Biochemist: The target is a DUF2007 domain-containing protein from Betaproteobacteria.

Target sequence: MKRLFSAQARVDAWLLRDRLAHANIDAHVFNEHMQSIVGDVPPDLAGPQVWVDDENYARACEVLEAFRAERERAGSVACSRCGEENPATFDLCWKCGGAL

Starting minibinder: SVEEYRLILRFIRAARRVGMRELRREAERILRESGGSEEVREVVEYILRYVHFNLKDMYDIFRRDLEEAENQ

Structure prediction before any mutation:
Amino acid sequence: MKRLFSAQARVDAWLLRDRLAHANIDAHVFNEHMQSIVGDVPPDLAGPQVWVDDENYARACEVLEAFRAERERAGSVACSRCGEENPATFDLCWKCGGAL
Amino acid sequence: SVEEYRLILRFIRAARRVGMRELRREAERILRESGGSEEVREVVEYILRYVHFNLKDMYDIFRRDLEEAENQ
């Protein structure tokens, strides 16, 4: 098995595993409860980790790249004028029309 | 726990149907009802940060987990 992804949030690991399963790639999540040992590991290894079989690694990387791109588009940003949160892909605030 | 999963599912349903202001109010209610649950807080904060990202997939995951917990 190879490590595909070191998640910063447990939800990311769960969603990625589910997405991989839909592509017929078995994935394993380790360290789901890492909060109690955060001070004992490097920060890049502190969160849950997703592992896949070696033969599926290249396909799994493609799934991961799509997942990351979709998540980046889904992020939100607070409007500097009124404070309303907007999808990060918006150019203008949906509430007040201010520039984001 | 069953209670944590029920709160999470309630929040996901709200995220699919209401605007951001109402969703933040629901998040506050759910966090209070959870009694400080870290799992509930992590899911709520994730959904607030990435609104509409994979909400159906998250719902299906937690619904399966709730069904398993209720059958134990």

All structures and binding effects here are computed, not measured, and may be mistaken.

Does the binder change V43->F + D57->Y, in helices 3 and 4, compromise recognition of the target?

Structural biologist: The starting design has no reliable pose, so its contacts are unknown. Yes, predicted recognition is compromised. The variant cannot be placed either, leaving the loss unexplained.

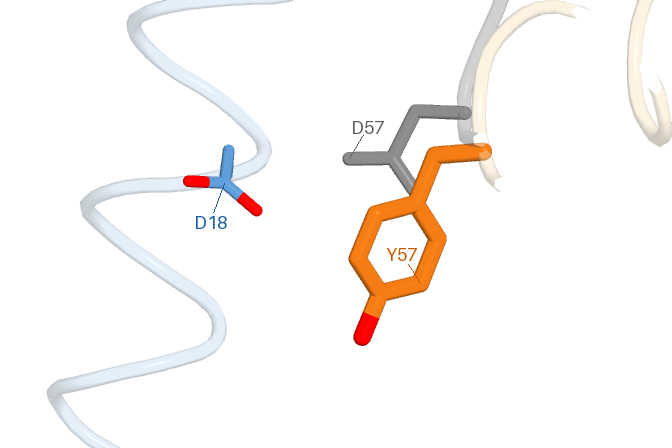
D57->Y near target D18, with the old binder overlaid on the new pose; the old side chain is gray, the new one orange and target residues blue. These views use one predicted model apiece and draw its polar contacts as dashes; only those that persist from model to model count as bonds in the text.

Biochemist: Would Y46->S + D57->E, in the same helices, hurt the binder's grip?

Structural biologist: Yes, it is predicted to weaken binding. With no trustworthy contacts before or after, neither change can be singled out.

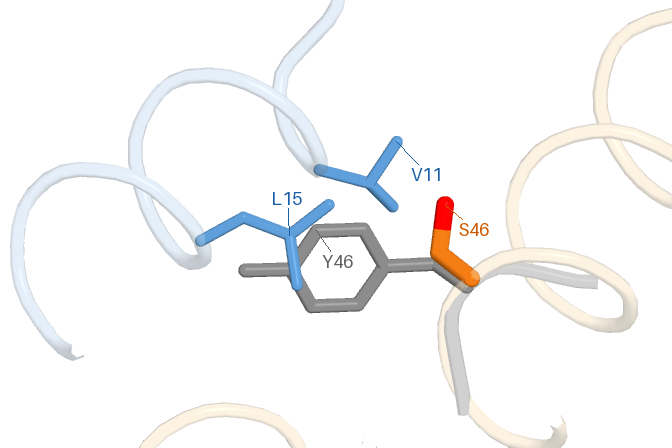
Overlay of Y46->S with target V11 and L15.

Biochemist: Does R24->M, in helix 2, push predicted affinity up or down?

Structural biologist: Down, by prediction. It removes a positive charge, but neither pose is dependable enough to show whether that matters.

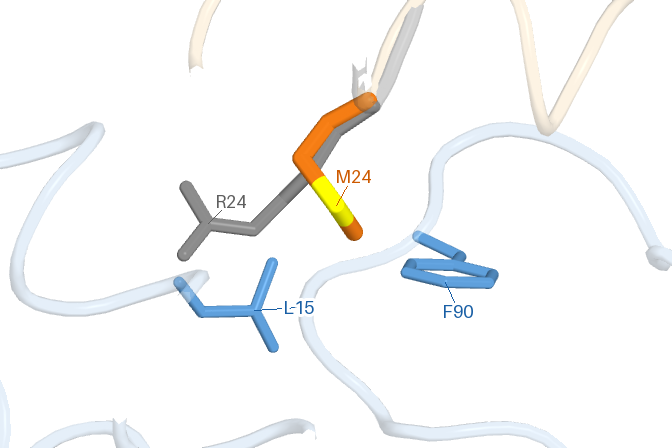
Overlay of R24->M with target L15 and F90.

Biochemist: Is V51->P, in the loop after helix 3, predicted to bind less well than the incumbent, still our starting design?

Structural biologist: No, better binding is predicted, and it becomes the incumbent. A credible pose emerges, with P51 against target S76. Proline restricts the backbone and may hold the loop in a suitable shape.

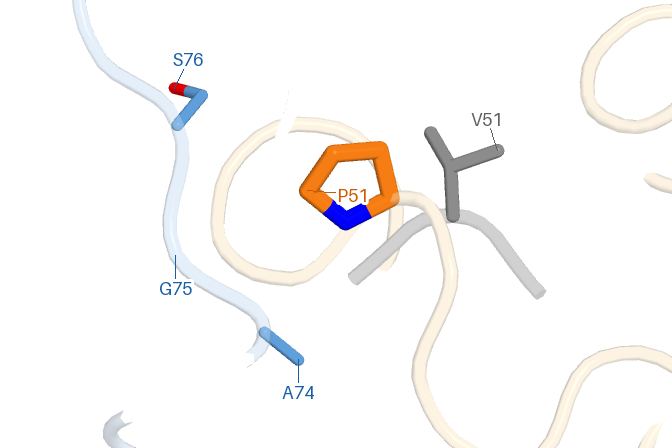
V51->P with target A74, G75 and S76.

Biochemist: Binder V43 only grazes target V11. Which is predicted to bind more tightly, V43->M or the incumbent?

Structural biologist: Neither; the predictions look equivalent, so valine stays. The longer methionine rests against target V11, apparently for no net gain.

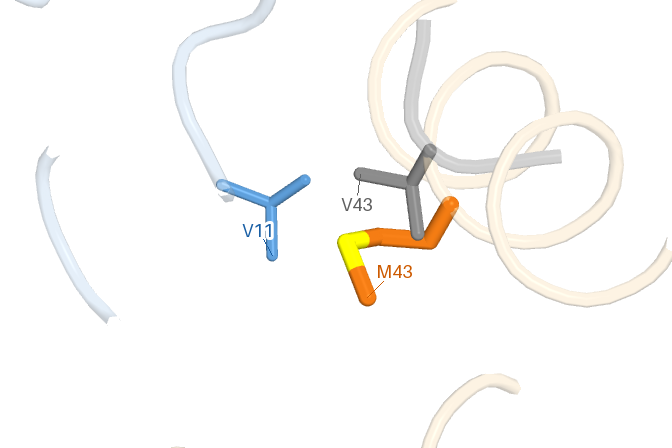
V43->M with target V11.

Biochemist: In the binder's loop, P51 meets target S76, while N54 contacts target L15 and hydrogen-bonds to R19. Does P51->T + N54->V compromise recognition?

Structural biologist: Yes, predicted recognition suffers badly, and the pose becomes uncertain. Losing proline's rigidity or introducing a branched valine could each contribute.

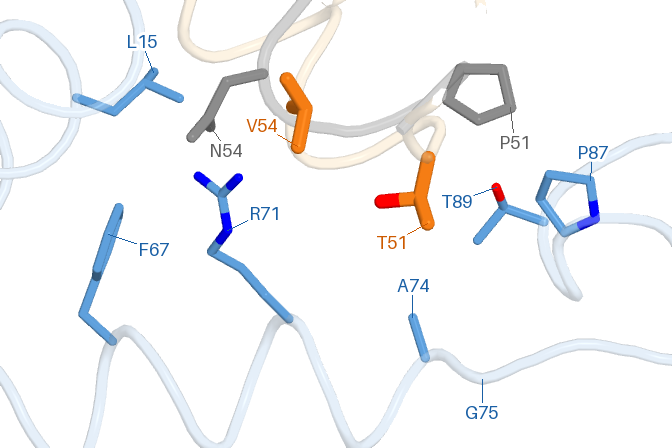
P51->T + N54->V with target L15, F67, G75 and P87.

Biochemist: Loop residue F53 nestles against target L15, F67, E70, R71 and A74. Would F53->R hurt the grip?

Structural biologist: Yes, it is expected to weaken binding greatly. No convincing pose remains. The site probably prefers an aromatic ring to a positive charge beside target R71.

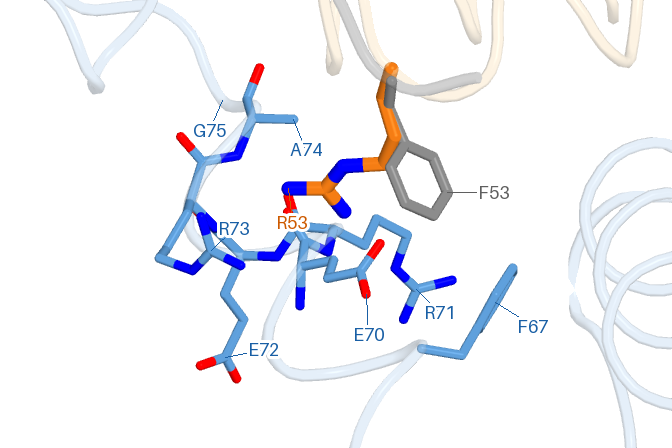
F53->R overlaid on the earlier pose, with target F67, E70, R71 and A74.

Biochemist: In helix 2, R21 hydrogen-bonds to the backbone of target C82 and, through its own backbone, to E84, but lies near the target's like-charged K95. Binder N54 still engages target L15 and R19. Does R21->L + N54->A push computed affinity up or down?

Structural biologist: Sharply up in the prediction, and both changes carry forward. L21 has no stable contact, while A54 keeps target L15. Binder D57 gains a salt bridge to target R19, and binder E39 and Y46 pick up target W14 and A9, respectively. Relieving repulsion and freeing R19 are both plausible causes, but this step cannot separate them.

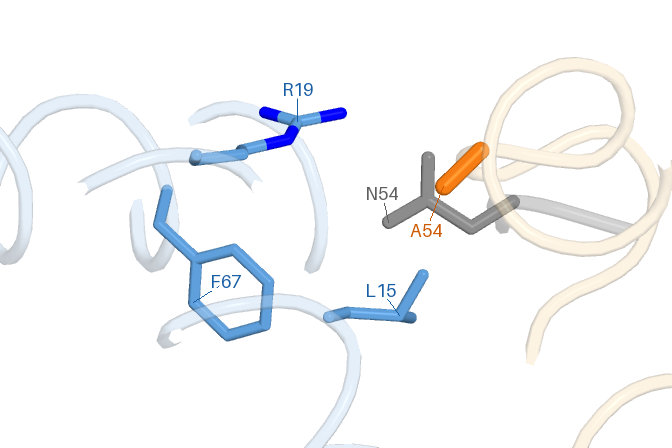
N54->A with target L15, R19 and F67.

Biochemist: In helix 3, E42 forms a salt bridge with target R10, and V43 brushes target V11 and W14. Is E42->Q + V43->L predicted to bind less well than the incumbent?

Structural biologist: Yes, weaker binding is predicted. Q42 merely skims target A9, and L43 meets target V11. Binder E39 trades target W14 for a salt bridge with R10, binder I61 shifts from target D18 to W14, and binder Y46 loses target A9. Removing the E42 charge may be costly, though the larger leucine could also unsettle the fit.

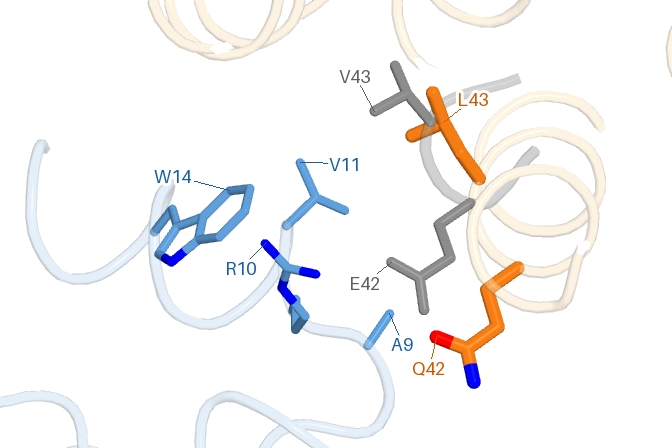
E42->Q + V43->L with target A9, R10, V11 and W14.

Biochemist: Binder Y46 lies across target A9, V11, D12 and L15, hydrogen-bonding to D12. Which is expected to bind more tightly, Y46->A or the incumbent?

Structural biologist: The incumbent, by a wide predicted margin. The variant has no dependable pose, presumably because a methyl group replaces neither the ring's packing nor the hydrogen bond.

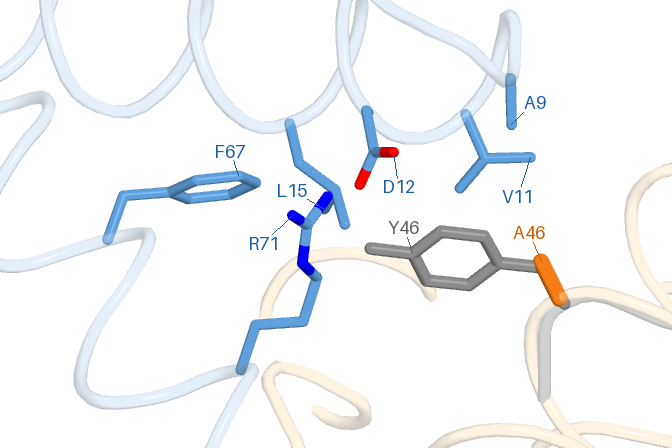
Y46->A overlaid on the earlier pose, with target A9, V11, D12 and L15.

Biochemist: Binder Y46 covers that patch, and A54 also touches target L15. Does Y46->L + A54->F compromise recognition?

Structural biologist: Yes, severely in the model, which no longer places the binder reliably. Leucine lacks tyrosine's ring and hydroxyl, and phenylalanine may crowd target L15; either could be responsible.

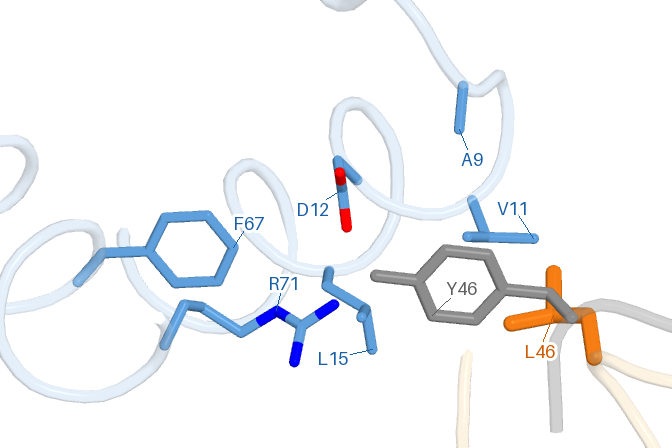
Y46->L with target A9, V11, D12 and L15.

Biochemist: The binder's loop residue H52 makes no consistent target contact. Would H52->G hurt the grip?

Structural biologist: No, it is predicted to improve it, and this becomes the incumbent. G52 lightly touches target P87 and T89, while binder F53 loses target L15. Those contacts hardly explain the gain; glycine may let the loop turn more easily.

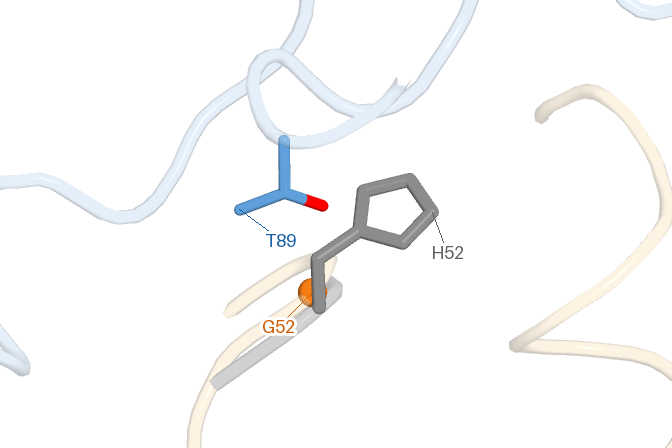
Overlay of H52->G with target T89.

Biochemist: Binder A54 sits against target L15. Does A54->S push predicted affinity up or down?

Structural biologist: Down, as modelled. Serine keeps that contact and hydrogen-bonds to target R19, which loses its salt bridge with binder D57. Binder E39 also loses target W14, although binder E42 and Y50 gain contacts with target R10 and G75, respectively. Like the earlier asparagine, serine may compete with D57 for the arginine.

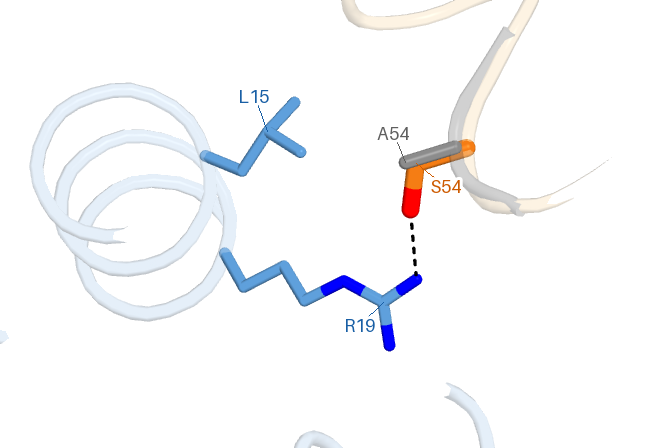
Overlay of A54->S with target L15 and R19.

Biochemist: In the loop before helix 2, V18 leans on target W94, and G19 skims target E85, N86, P87, F90 and W94. Is weaker binding predicted for V18->I + G19->I?

Structural biologist: Yes, much weaker binding is expected, with no reliable pose. Glycine's niche probably lacks room for isoleucine, but the paired change prevents firm blame.

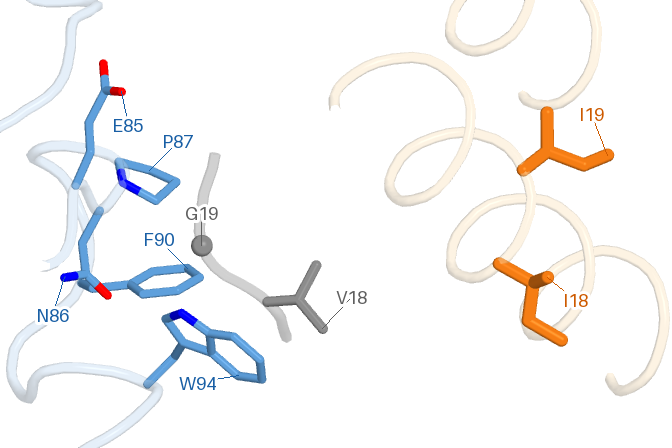
V18->I + G19->I overlaid on the earlier pose, with target E85, P87, F90 and W94.

Biochemist: In helix 4, I61 contacts target L15 and D18. Which is predicted to bind more tightly, I61->Y or the incumbent?

Structural biologist: The incumbent, as modelled. Tyrosine settles on target W14 instead, and binder E39 loses its contact there. The ring may be too bulky for isoleucine's place.

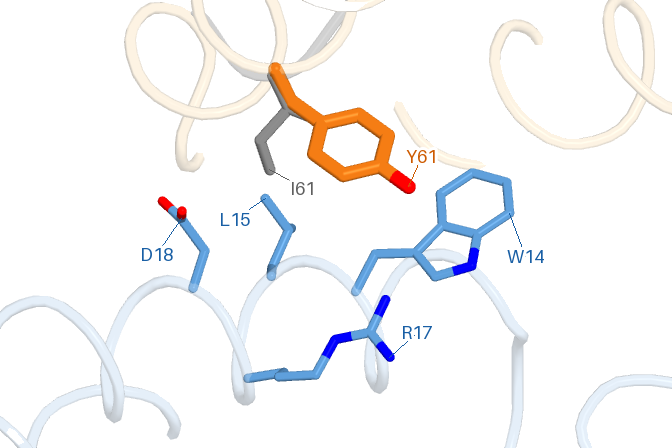
I61->Y with target W14, L15 and D18.

Biochemist: Does I61->P, at that same contact with target L15 and D18, compromise recognition?

Structural biologist: Yes, predicted recognition falls steeply, and the pose is unresolved. Proline lacks the backbone hydrogen a helix needs, so what suits loop position 51 probably distorts helix 4.

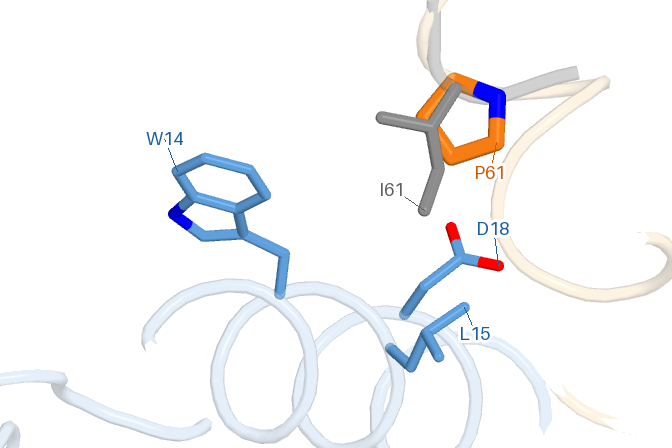
I61->P overlaid on the earlier pose, with target W14, L15 and D18.

Biochemist: In helix 2, E22 rests against target W94. Would E22->G hurt the grip?

Structural biologist: Yes, weaker binding is expected. Glycine keeps no stable target contact and may also loosen the helix.

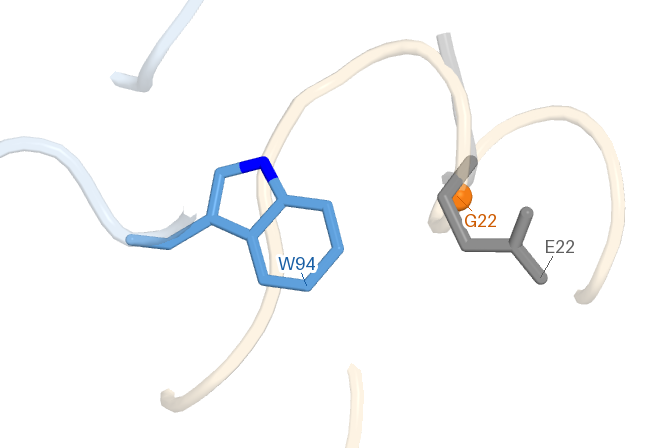
E22->G with target W94.

Biochemist: Which design comes out best overall?

Structural biologist: The one carrying R21->L + V51->P + H52->G + N54->A. It is predicted to bind far better than the start, with a confidently modelled interface.

Its sequence: SVEEYRLILRFIRAARRVGMLELRREAERILRESGGSEEVREVVEYILRYPGFALKDMYDIFRRDLEEAENQ

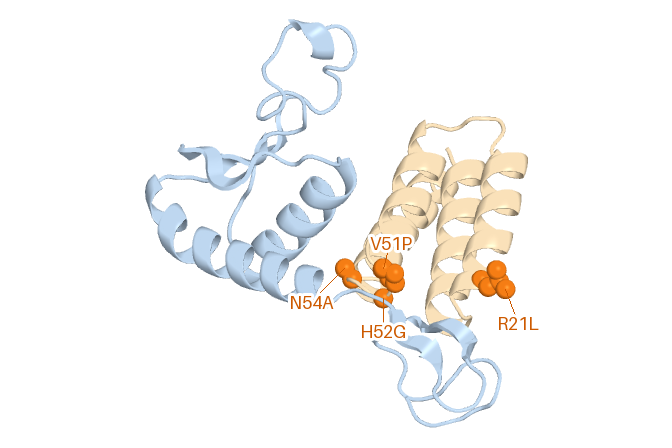
The final complex, with the target pale blue, the binder pale orange and side chains that differ from the start as orange spheres.

Biochemist: What does this target want from a binder?

Structural biologist: The predictions favor aromatic rings against its helices: binder Y46 on target A9, V11, D12 and L15, and binder F53 on target F67, E70 and R71. Nonpolar binder residues A54, M58 and I61 surround target L15, and binder F62 covers target W14. Binder E42, D57, R64 and R24 supply opposite charges to target R10, R19, D18 and E85, respectively. At a second patch, binder V18 and E22 meet target W94, while binder M20 pairs its backbone with that of target E85.

In the binder's loop, the predictions favor proline at 51, glycine at 52 and a small nonpolar residue at 54. They argue against losing the rings at 46 and 53, a polar side chain at 54, tyrosine or proline at 61, and glycine at 22. More tentatively, since the changes come in pairs, they disfavor bulk at 19, positive charge at 21 and losing the negative charge at 42.